The target was the ribonuclease P protein component of Scrofimicrobium canadense.

Target sequence: MLSRLNRMVDGQDFGRSMRCGVKCGNGLLTIAIAVPDEGAAISVSPLVGFTISKREIPLAVDRNRVKRRLRHLMRERLDRLPSGSKVVVLARSRASSASYTCLAKAVDELLGRAIEKLGDK

Starting minibinder sequence: DPESDLEELLDAREDAKEKMDDAAMEKLFAVAERILKEHPDLKDEVNEIVDAANDAMDKQFAEFLKAQ

All structures and all effects of sequence changes were inferred from computational predictions, not measured.

The first variant combined binder edits Glu33→Arg and Leu65→Ala. Glu33 had touched target Val61 and paired with Arg65 near Asp62, while Leu65 lay against target Leu47, Val48 and Leu78. The pair appeared detrimental to predicted binding and was dropped. The variant could not be placed reliably; losing leucine's hydrophobic bulk was one possible cause.

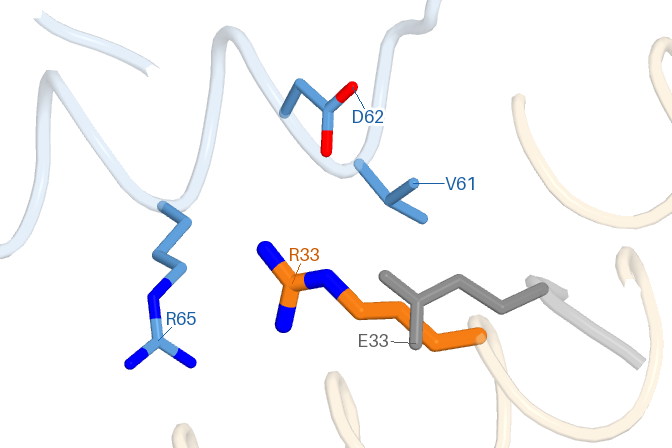
Glu33→Arg, with the old side chain gray, the new one orange, and target Val61, Asp62 and Arg65 blue. Here and below, any dashes link polar atoms that lie close in one sampled model; the description keeps to bonds found in a majority of the models.

Next came Phe29→Trp with Asn47→Gly. Phe29 had rested on target Val61, Asn64 and Arg65, and Asn47 had hydrogen-bonded to the target backbone at Pro58 and Ala60. For this binder, the pair was predicted to be roughly binding-neutral and was not kept. In a different pose, Trp29 met target Asn64 and Arg68, while Gly47 only grazed target Ala60. Gains and losses may have cancelled.

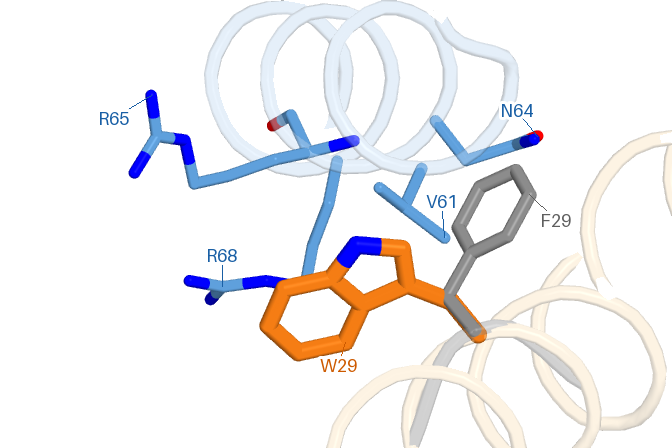
Phe29→Trp near target Val61, Asn64, Arg65 and Arg68, with the old binder overlaid on the new pose.

Phe29→Glu replaced the same ring, on the binder's second helix, with an acid. The prediction classed it as strongly affinity-enhancing, and it became the best design so far. Glu29 still touched target Val61 and Arg65 and formed a salt bridge with Arg68, which binder Asp22 gave up. A carboxylate probably suited this arginine-rich surface better than a ring.

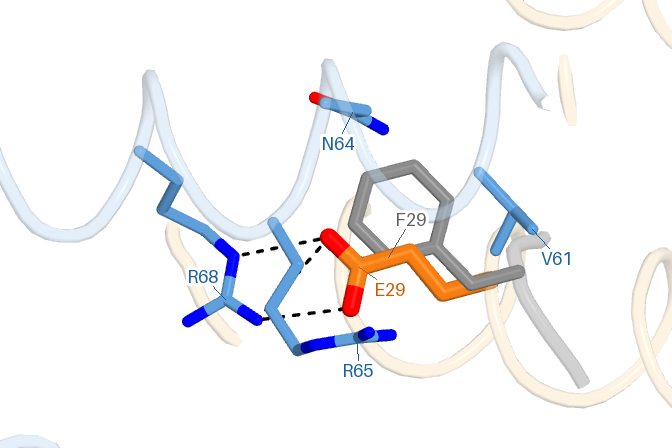
Phe29→Glu beside target Val61, Asn64, Arg65 and Arg68.

Glu33→Arg was then tried alone, removing the acid beside target Val61, Asp62 and Arg65. It appeared beneficial to predicted binding and was carried forward. Arg33 paired with target Asp62 and hydrogen-bonded to the backbone of Val61, apparently outweighing repulsion from Arg65. This cast suspicion on Leu65→Ala in the first variant, although the backgrounds differed.

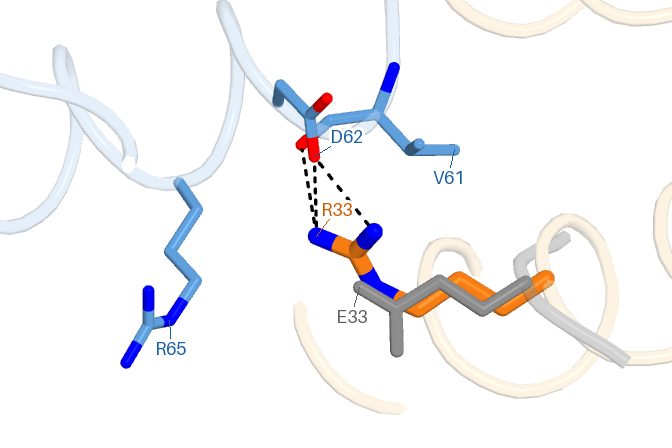
Glu33→Arg beside target Val61, Asp62 and Arg65.

Ala23→Asp changed a second-helix residue with no consistent target contact. For this binder, it was expected to hinder binding and was discarded. Asp23 found no partner either, but binder Glu26 lost its salt bridge to target Arg68, and binder Glu29 lost contact with target Asn64. The effect was presumably indirect.

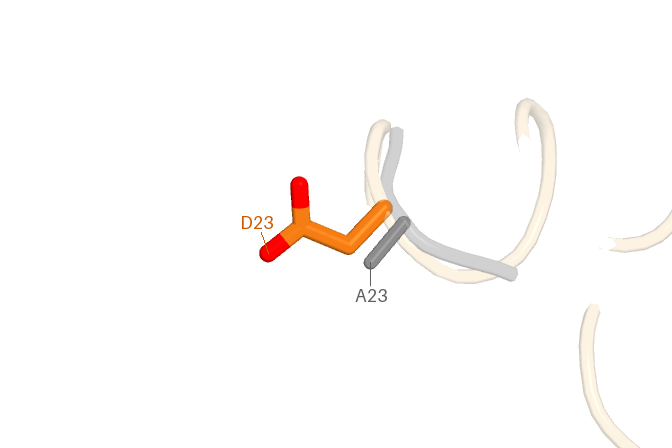
Ala23→Asp, with no target residue close enough to draw.

Gln68→Val altered the binder's terminal residue, which had made a backbone hydrogen bond with target Ser45. Its computed classification was strongly affinity-reducing, so glutamine stayed. The binder docked differently, with Val68 against target Gly21, Val22, Lys23 and Ala32. The contacts did not explain so large a response.

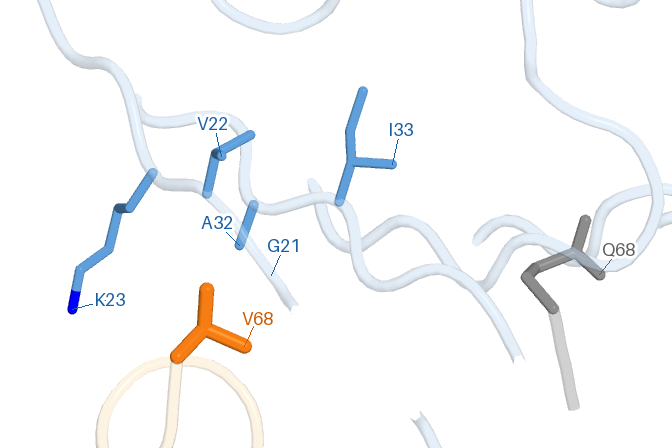
Gln68→Val near target Gly21, Val22, Lys23 and Ala32, with the old binder overlaid on the new pose.

Phe61→Arg replaced a third-helix ring that had nestled against target Val48, Phe50 and Arg71. It appeared highly detrimental to predicted binding and was rejected. The pose shifted, leaving Arg61 near target Arg7 and Arg71. Lost hydrophobic packing and charge repulsion probably both contributed.

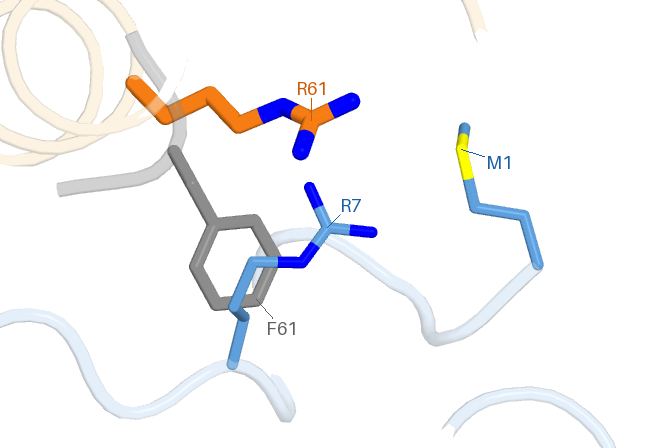
Phe61→Arg near target Met1 and Arg7, with the old binder overlaid on the new pose.

Glu29→Asp shortened the acid that by then contacted target Asn64, Arg65 and Arg68. For this binder, the edit was predicted to hinder binding greatly, and glutamate remained. Asp29 kept the bonds to target Asn64 and Arg68 but leaned on Val61 instead of Arg65, and binder Asn54 lost its hydrogen bond to target Ala60. Reach seemed to matter as well as charge, though these modest changes only partly explained the drop.

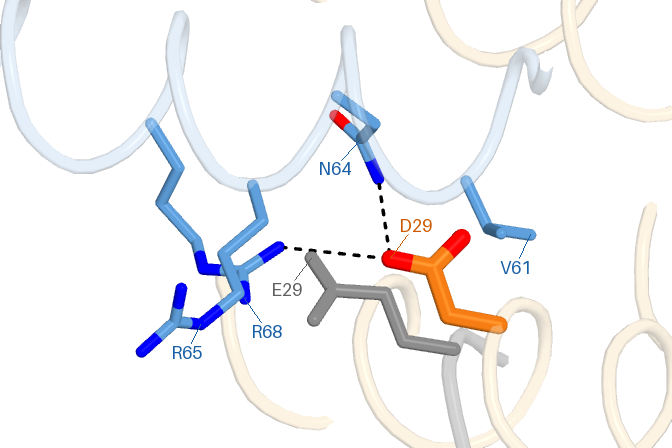
Glu29→Asp beside target Val61, Asn64, Arg65 and Arg68.

Asn47→Leu came with Phe61→Gln. Asn47 had held the target backbone at Pro58 and Ala60, while Phe61 covered target Val48, Phe50 and Arg71. The variant was classed as strongly affinity-reducing in the prediction and set aside. No dependable pose emerged. Leucine's side chain cannot hydrogen-bond and glutamine lacks a ring, so either edit could have been responsible.

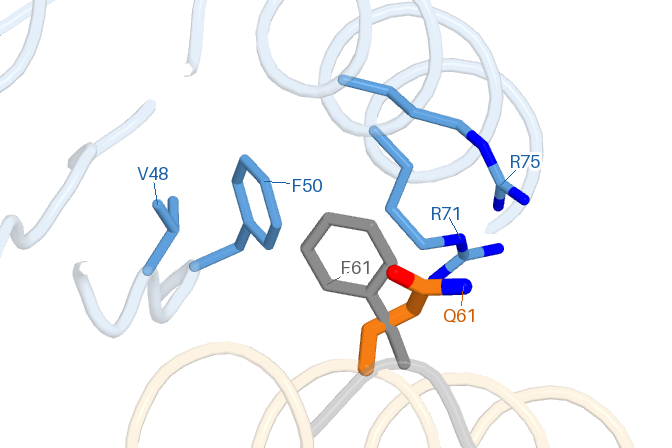
Phe61→Gln overlaid on the earlier pose, near target Val48, Phe50, Arg71 and Arg75.

Phe61→Trp and Phe64→Trp enlarged both the ring on that Val48 patch of the target and its neighbor on target Arg75. Together they appeared beneficial to modelled binding, and both were kept. Trp61 retained the old contacts, reached target Arg75 and hydrogen-bonded to the backbone of Val48. Trp64 touched target Arg75 and Leu78. Broader rings and an indole hydrogen-bond donor plausibly helped, but neither edit was tested alone.

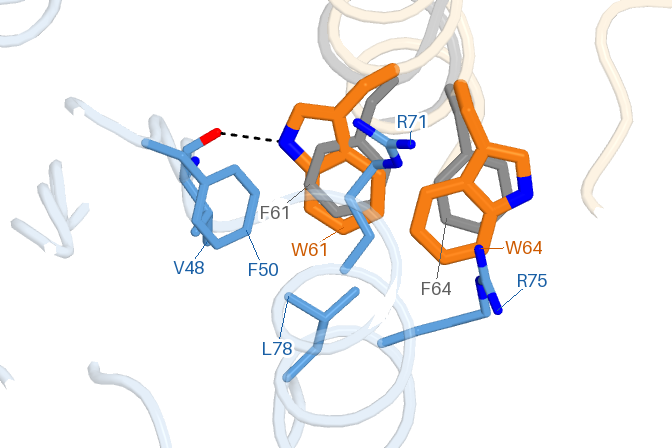
Phe61→Trp and Phe64→Trp beside target Val48, Phe50, Arg71, Arg75 and Leu78.

Met25→Glu put an acid where methionine had only brushed target Asn64 and Arg68. For this binder, it was computed to hinder binding severely and was dropped. Glu25 formed salt bridges with target Arg68 and Arg71, but the binder moved, breaking the hydrogen bond from its Trp61 to target Val48. The new charge pairs may have pulled it out of a better fit.

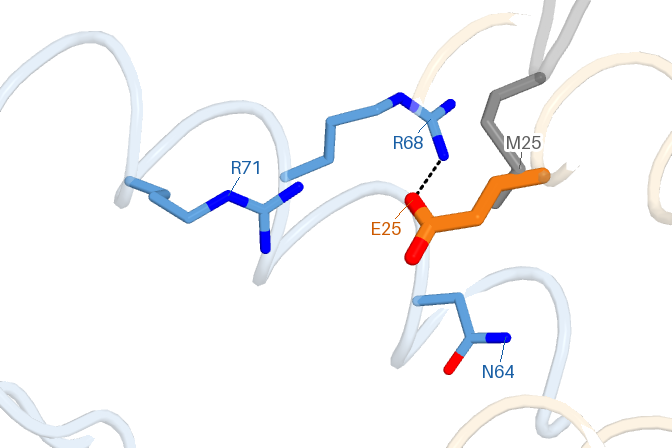
Met25→Glu beside target Asn64, Arg68 and Arg71.

Trp61→Lys exchanged the indole lying against target Val48, Phe50, Arg71 and Arg75 for a flexible cation. Its predicted classification was strongly affinity-reducing, and tryptophan stayed. The binder's placement was too uncertain to read contacts from, but the result fitted a need for an aromatic ring here.

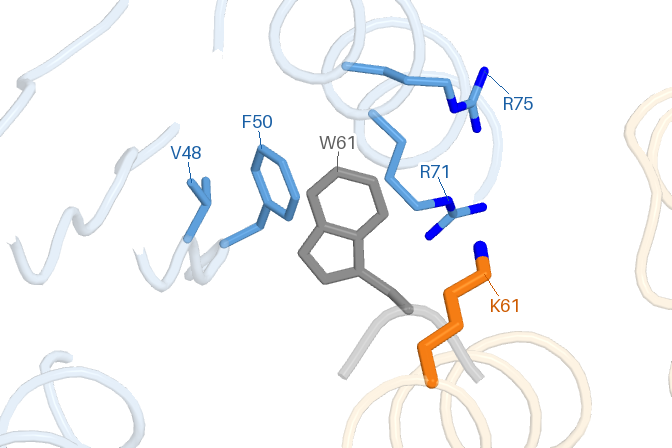
Trp61→Lys overlaid on the earlier pose, near target Val48, Phe50, Arg71 and Arg75.

Asn54→Ser was paired with Met57→Phe. Asn54 had touched target Asn64 and bonded to the backbone of Ala60, while Met57 lay on target Arg71. The pair appeared beneficial to predicted binding and joined the best design so far. Ser54 hydrogen-bonded to target Asn64 and Lys67, Phe57 stayed on target Arg71, and binder Met25 settled against target Asn64 and Arg68. A smaller polar group, a flat face against arginine, or both may have improved the fit.

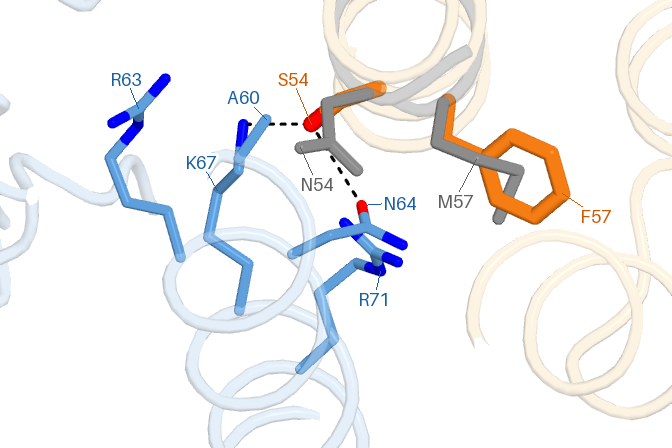
Asn54→Ser and Met57→Phe beside target Ala60, Asn64, Lys67 and Arg71.

Lys66→Val changed a residue that had only skimmed target Ser45 and Leu47. For this binder, it was predicted to be about binding-neutral and was not adopted. Val66 made equally faint contact, suggesting that this side chain contributed little.

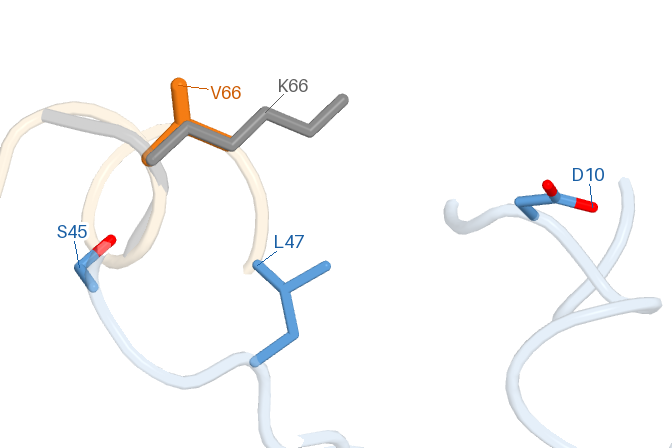
Lys66→Val near target Asp10, Ser45 and Leu47.

Trp64→Gln and Lys66→Arg altered the ring on target Arg75 and Leu78 along with that same peripheral lysine. The prediction classed the pair as strongly affinity-reducing, and neither was kept. Arg66 reached target Leu47, but Gln64 made no lasting contact. Losing the ring seemed the likelier cause, although the edits were not separated.

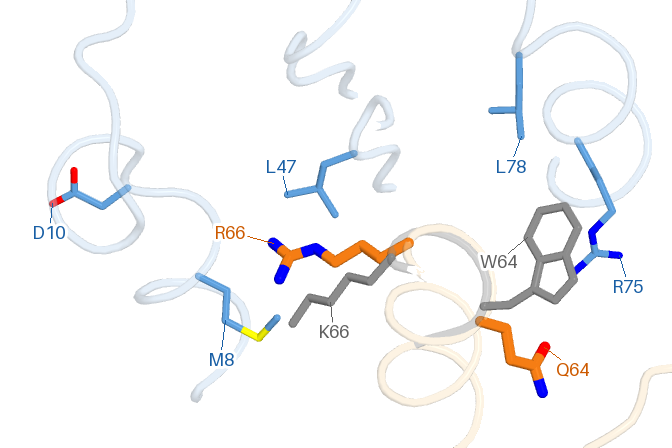
Trp64→Gln and Lys66→Arg near target Leu47, Arg75 and Leu78.

Glu26→Ala and Asp51→Glu changed acids that had paired with target Arg68 and Arg63, respectively. The combination appeared detrimental to modelled binding and was discarded. Glu51 preserved its salt bridge, whereas Ala26 scarcely reached target Arg68. The missing charge pair was a plausible cause, though a cost from the longer acid could not be excluded.

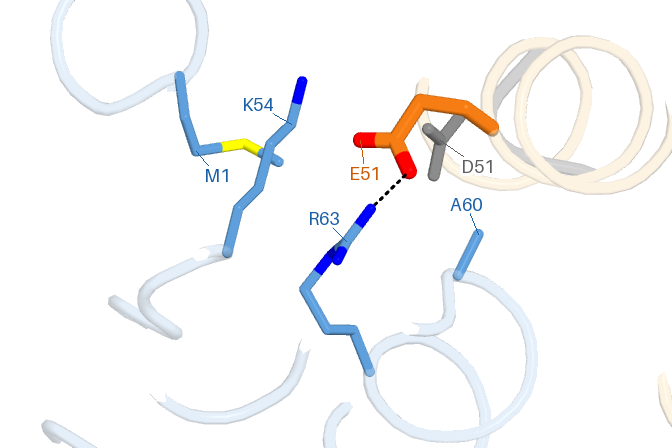
Asp51→Glu near target Lys54, Ala60 and Arg63.

Glu29→Phe restored the starting ring in place of an acid that bonded to target Asn64, Arg68 and the backbone of Arg65. For this binder, the reversal was predicted to hinder binding, so glutamate stayed. Phe29 again rested on target Val61, Asn64 and Arg65, and binder Asp22 resumed pairing with target Arg68. That arrangement apparently could not replace glutamate's polar network.

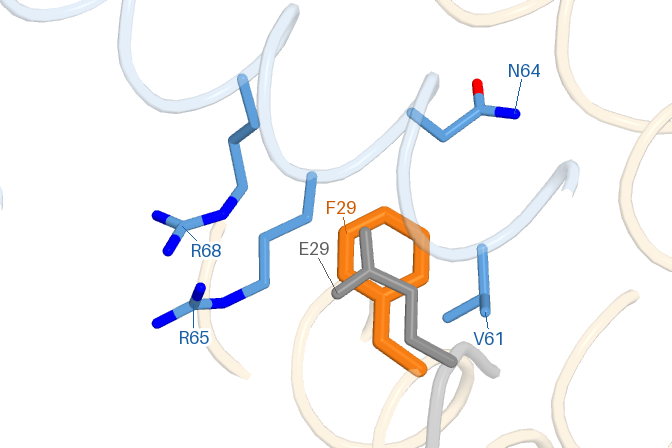
Glu29→Phe beside target Val61, Asn64, Arg65 and Arg68.

The best design overall carried Phe29→Glu, Glu33→Arg, Asn54→Ser, Met57→Phe, Phe61→Trp and Phe64→Trp. Its predicted binding was far better than that of the start, and its interface was modelled with confidence.

Final sequence: DPESDLEELLDAREDAKEKMDDAAMEKLEAVARRILKEHPDLKDEVNEIVDAASDAFDKQWAEWLKAQ

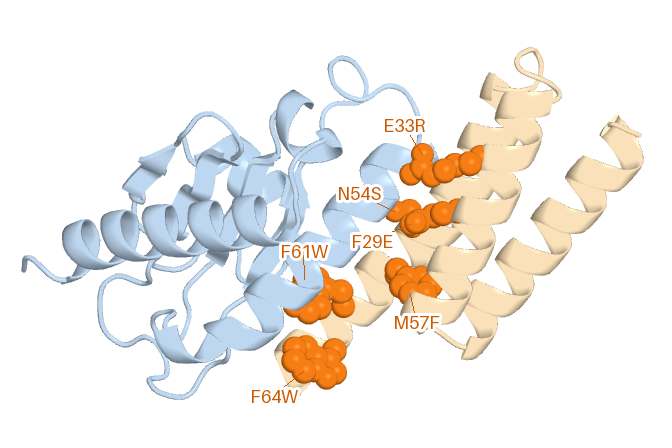
The final complex, with the target pale blue, the binder pale orange and side chains that differ from the start as orange spheres.

The predictions favored large aromatics at binder positions 61 and 64, against target Val48, Phe50, Arg71, Arg75 and Leu78, with binder Leu65 alongside. On the binder's second helix, they favored glutamate at 29, and probably 26, facing target Arg68, and arginine at 33 facing target Asp62. Serine at binder position 54 and phenylalanine at 57 were favored as a pair. Binder Asn47 held the target backbone, while binder Asp51 and Asp58 paired with target Arg63, Lys67 and Arg71, although none of these was tested alone.

The predictions disfavored positive charge at binder position 61, a shorter acid at 29, valine at 68, and variants that removed hydrophobic bulk from 64 or 65. Despite the target's basic surface, they also disfavored extra acids at binder positions 23 and 25. Added charge seemed to help only where it reached a partner without displacing the rest of the binder.